The starting design was a nanobody of 118 residues, modelled against the heat shock protein HslJ from Rhizobiaceae. It sat with CDR2 and CDR3 on either side of a target loop, while its framework met a stretch near the target's N-terminus.

The target sequence was: MKFFTAACAGVFLASAVSAADVPSALQGRWLAESIDGGGVIDRLQTTLEVSAEGGFFGNGGCNRYRGQLKFADKGVAFGPAAATRMACPPATMDQEMKFFRALGEVADFAYDAATRKLTLSDKAGKPLVVLARMDEPAQITITVPGAQSVERNQVAYRCGEETVIADYINAGAVSLVTLTRGDTFTVAANVLAASGAKYAGDALVWWVKGDDATLFDLTKGENDPGLTCAPDA

The nanobody began as: QVQLQESGGGLVQAGGSLRLSCAASAAIFRTYAMGWYRQAPGKERAAAAAAAEIVFGNAADSVKGRFTISRDNAKNTVYLQMNSLKPEDTAVYYCAAYDLFNDRVDYWGQGTQVTVSS

Residues were numbered sequentially along each chain, without an antibody numbering scheme. Nothing was measured in a laboratory: every structure and every effect came from computation.

In CDR2, Val55 and Phe56 made backbone hydrogen bonds with target Ala81. The ring of binder Phe56 nestled among the target's strand residues Phe56 and Phe78 and helical residues Phe100, Leu103 and Gly104. In CDR3, Leu100 lay against target Arg64, Arg66 and Ala82 through Thr84, Phe101 rested on Arg64, and Asp103 formed a salt bridge with Arg66. Binder Tyr37, Ala49, Ala52 and Tyr98 gathered around target Phe12. Each variant was compared with the parent sequence, meaning the best design up to that point.

F56M+Y98V+D103F was predicted to impair binding severely. The variant could not be placed reliably on the target. It had given up the ring in the hydrophobic pocket, the ring against target Phe12 and the charge paired with target Arg66, and any of these losses could have mattered.

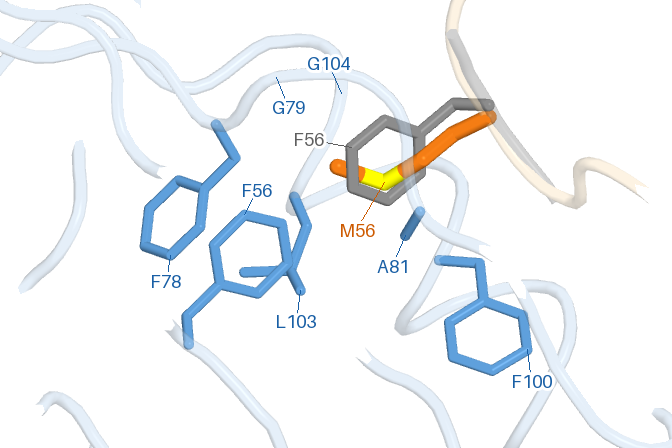
F56M is shown with target Phe56, Phe78, Ala81, Phe100 and Leu103, with the old side chain gray, the new one orange and target residues blue, as in all the close-ups. In every panel, a dashed line is a polar contact in that particular model; only those that persist from model to model count as bonds in the text.

For M34V+Y107Q, the predicted effect was negative, and the binder's position became uncertain. Met34 in CDR1 had only grazed target Phe12, and Tyr107 in CDR3 had no consistent partner, so the contacts did not explain the result.

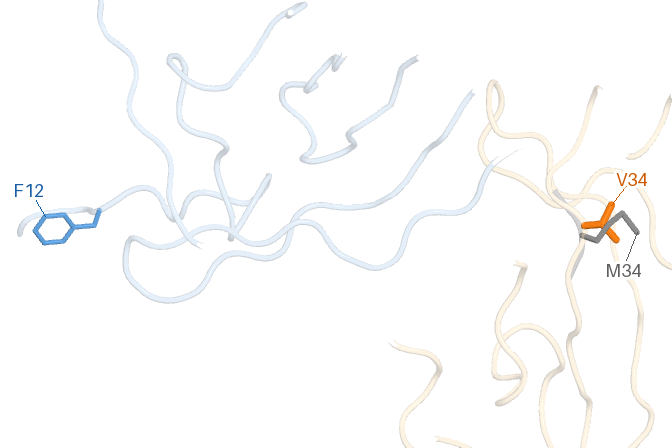
M34V is shown beside target Phe12.

I54L+N102R was predicted to strengthen binding. In CDR2, Ile54 had lain against target Leu13, Pro80 and Ala81. Leu54 instead met Pro80 and Ala82, and its backbone hydrogen-bonded to target Arg85. Binder Glu53 also settled against Arg85, while Leu100 lost its packing on Arg64. Arg102 in CDR3, like the asparagine before it, made no lasting contact. Leucine's different branching may have suited the loop better, though it was never tested alone. Both replacements entered the parent sequence.

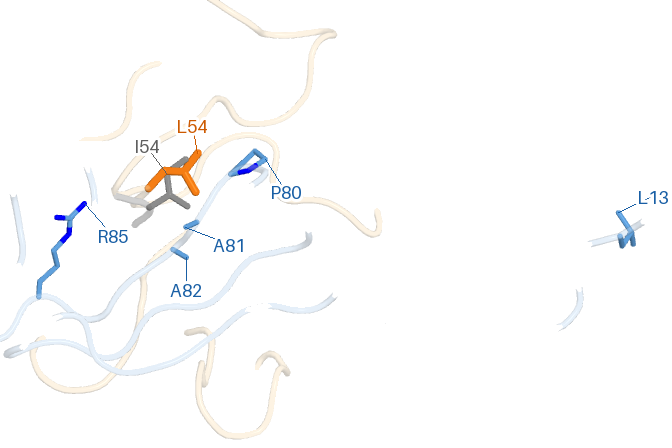
I54L is shown with target Leu13, Pro80, Ala81, Ala82 and Arg85.

The calculation disfavored T31Y+E53D+F56I+N58L. The binder adopted another pose, in which Tyr31 of CDR1 hydrogen-bonded to target Gln68. Ile56 no longer occupied the pocket, the shorter Asp53 only brushed target Arg85, and Leu58 lost a faint contact with Pro80. The new CDR1 contact apparently could not make up for what CDR2 had lost.

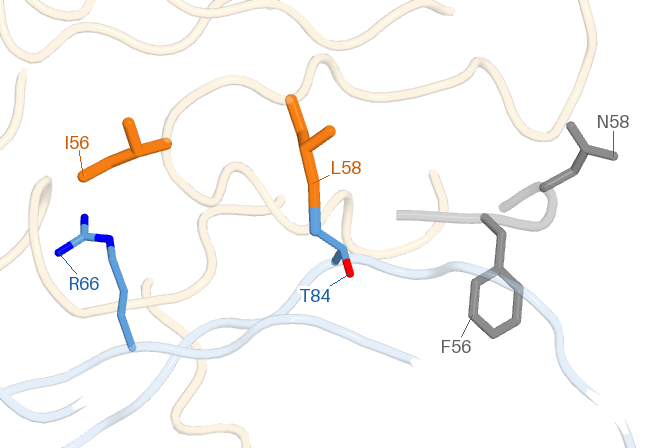
F56I and N58L are shown near target Arg66 and Thr84, with the old binder overlaid on the new pose.

Y32F+E53T+F56G was expected to reduce affinity sharply. Glycine left no side chain to fill the pocket, and Thr53 lost touch with target Arg85. The binder docked differently, with Phe32 against target Pro80.

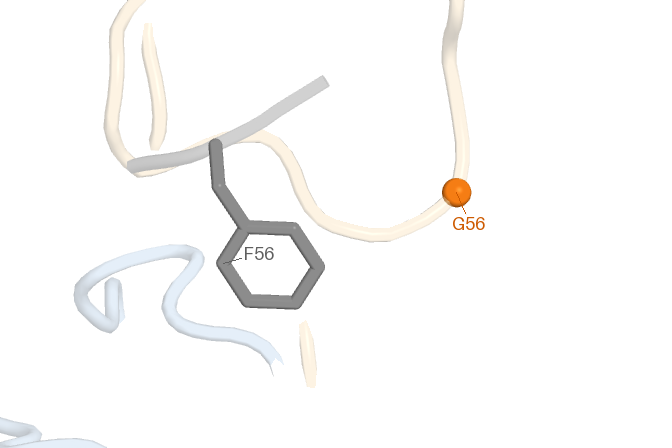
F56G is shown with the old binder overlaid on the new pose and no target residue near enough to draw.

Y32N+A52L left predicted binding essentially unchanged. The larger Leu52 reached target Ala82, and Asn32 skimmed Ala83 through Arg85. Binder Ala33 gained packing on Ala83 and Leu100 regained it on Arg64, but Asp103 lost its salt bridge to Arg66. Gains and losses may have cancelled, and the parent sequence stayed as it was.

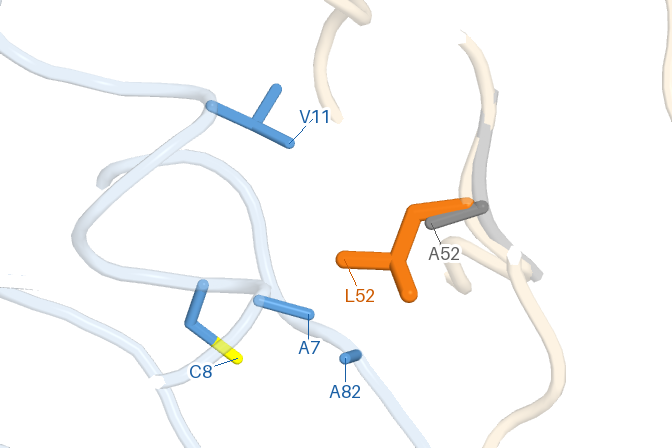
A52L is shown near target Ala7, Cys8, Val11 and Ala82, with the old binder overlaid on the new pose.

With F56M+L100K, the predicted effect was strongly negative. No dependable complex emerged. Methionine is hydrophobic but lacks a flat ring to set against the pocket's phenylalanines, and lysine brought positive charge to a position that had lain on target Arg66. Either was a plausible cause.

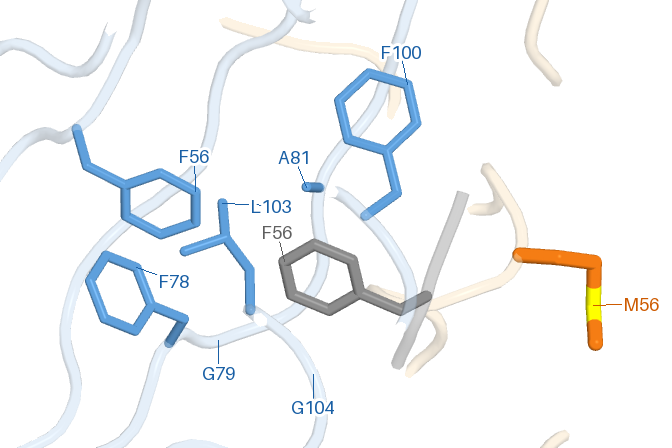
F56M is shown among target Phe56, Phe78, Phe100 and Leu103, with the variant overlaid on the earlier pose.

N58Q+L100N+F101L+D103I was predicted to weaken binding greatly. In the altered pose, Asn100 merely grazed target Cys62, and the other new residues found no stable partners. Losing both the nonpolar side chain at 100 and the acid at 103 probably loosened CDR3's hold around target Arg66.

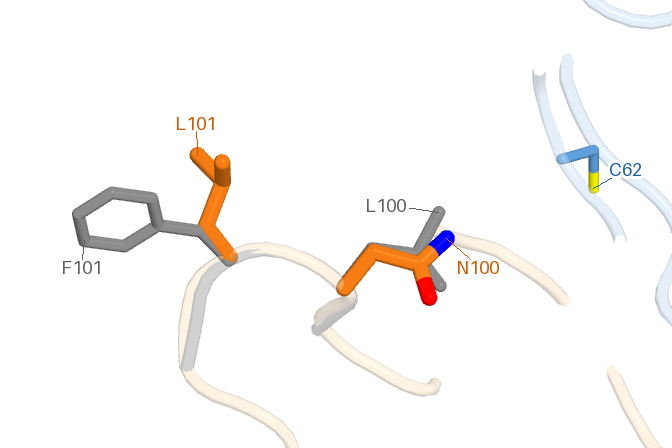
L100N and F101L are shown near target Cys62, with the old binder overlaid on the new pose.

R30Q+L54F+L100E+F101Q was heavily disfavored by the calculation, which found no convincing placement. Binder Arg30 and Phe101 had made only light contacts. Glu100 might have seemed a match for the target's arginines, but this position also covered target Ala82 and Ala83, a poor surface for a charge. Phe54 may also have crowded the loop.

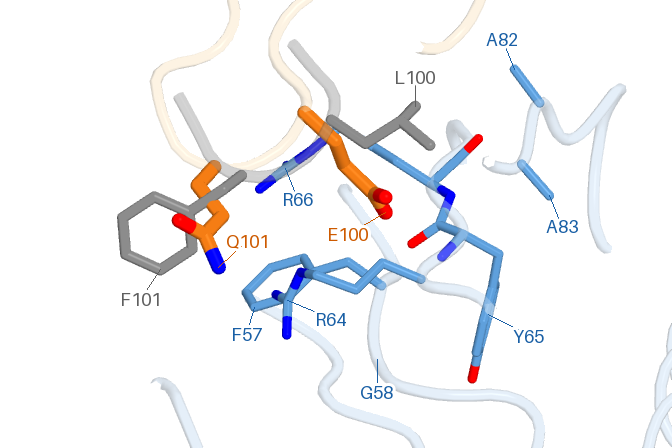
L100E and F101Q are shown near target Arg64, Arg66, Ala82 and Ala83, with the variant overlaid on the earlier pose.

A large drop in affinity was expected for F56Q+L100W+F101Y. Its pose was unresolved. Glutamine offered a polar amide to a hydrophobic pocket, and tryptophan may have been too bulky for the space between target Arg66 and Ala83.

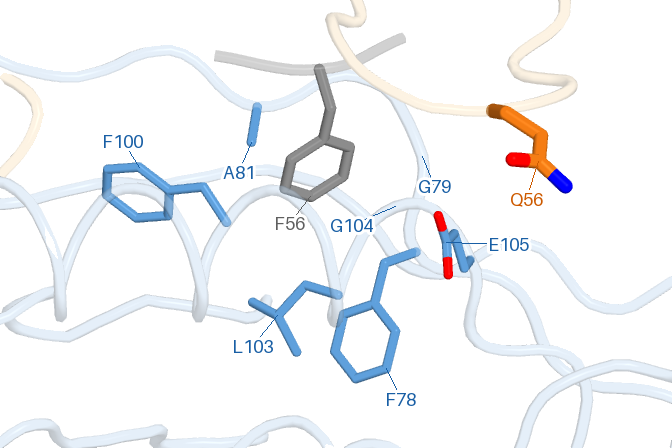
F56Q is shown with target Phe78, Phe100, Leu103 and Gly104, with the variant overlaid on the earlier pose.

R30Y+D103W was predicted to impair binding substantially. The binder shifted, and Trp103 lay on target Met97 instead of pairing with Arg66, while Tyr30 made no steady contact. CDR2 suffered too: Glu53 and Leu54 lost their contacts with target Arg85, and Val55 came off Ala83. Replacements in other loops had seemingly pulled it out of position.

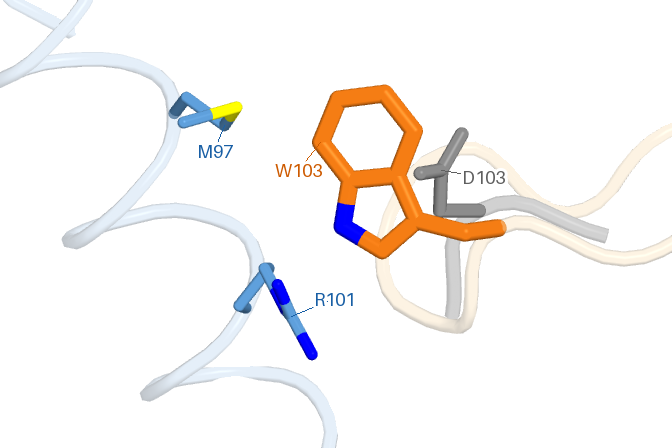
D103W is shown with target Met97 and Arg101, with the old binder overlaid on the new pose.

For E53A+L100I, the predicted effect was very negative, and no trustworthy pose was found. Alanine removed the long acidic side chain that had rested on target Arg85. Isoleucine kept position 100 hydrophobic but changed its shape, and the two effects could not be separated.

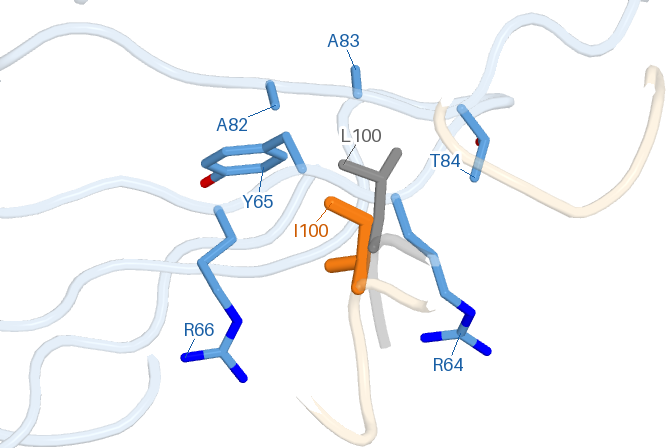
L100I is shown with target Arg64, Tyr65, Arg66 and Ala82 through Thr84.

L100V+F101D+R104E was favored by the calculation. The smaller Val100 kept the backbone hydrogen bond to target Arg66 and fitted against Arg64, Tyr65, Arg66 and Ala83. Where Phe101 had only brushed the arginines, Asp101 formed a salt bridge with Arg64 and a backbone hydrogen bond to Arg66. Glu104 lightly touched target Val11, while binder Ala48 gained packing on Leu13 and Tyr98 on Ala82. Asp103 lost its salt bridge, but a more negative CDR3 plausibly suited this basic strand. All three replacements were carried forward.

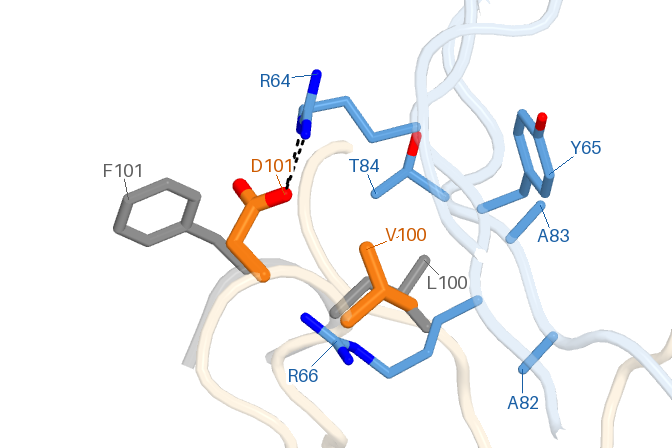
L100V and F101D are shown with target Arg64, Tyr65, Arg66 and Ala82 through Thr84.

T31N+Y32N+A52L+V105I was expected to enhance affinity. Leu52 kept alanine's contact with target Phe12 and added Ala82, and Ile105 in CDR3 reached target Val11, which valine had not. Glu53 gained a backbone hydrogen bond with target Ala83, although binder Tyr37 and Ala49 lost their packing on Phe12, and Ala49 its hydrogen bond. Asn31 and Asn32 stayed in light contact. Because Y32N+A52L had been neutral earlier, the gain may have depended on the added replacements or the remodelled CDR3. This variant became the parent sequence.

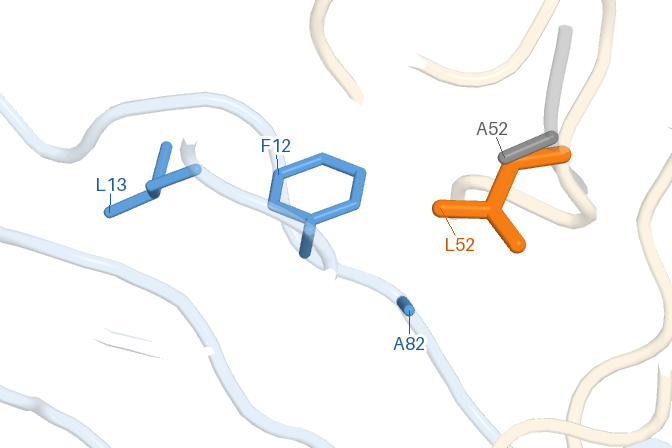
A52L is shown with target Phe12, Leu13 and Ala82.

That design was the best overall, with a confidently modelled interface and predicted binding far better than at the start. It carried T31N+Y32N+A52L+I54L+L100V+F101D+N102R+R104E+V105I.

Its sequence was: QVQLQESGGGLVQAGGSLRLSCAASAAIFRNNAMGWYRQAPGKERAAAAAALELVFGNAADSVKGRFTISRDNAKNTVYLQMNSLKPEDTAVYYCAAYDVDRDEIDYWGQGTQVTVSS

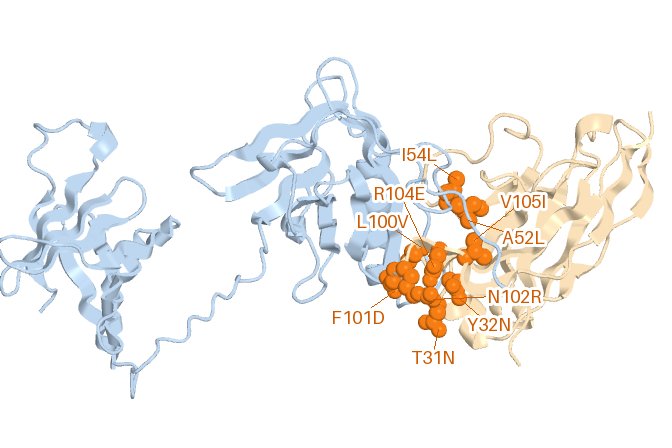
The final complex is shown with the target pale blue, the binder pale orange and side chains that differ from the start as orange spheres.

Taken together, the predictions favored a binder that held the target's Pro80 to Arg85 loop from both sides. In CDR2, they favored phenylalanine at 56 in the hydrophobic pocket, backbone bonds from 55 and 56 to target Ala81, leucines at 52 and 54, and glutamate at 53, which ended in a salt bridge with target Arg85. In CDR3, they favored a compact valine at 100, aspartates at 101 and 103 beside target Arg64 and Arg66, and isoleucine at 105 against target Val11.

The calculation disfavored every variant that replaced binder Phe56, shortened Glu53, made position 103 hydrophobic, or put a charged, polar or bulky residue at 100. Those replacements always came with others, so they marked combinations to avoid rather than proven individual causes.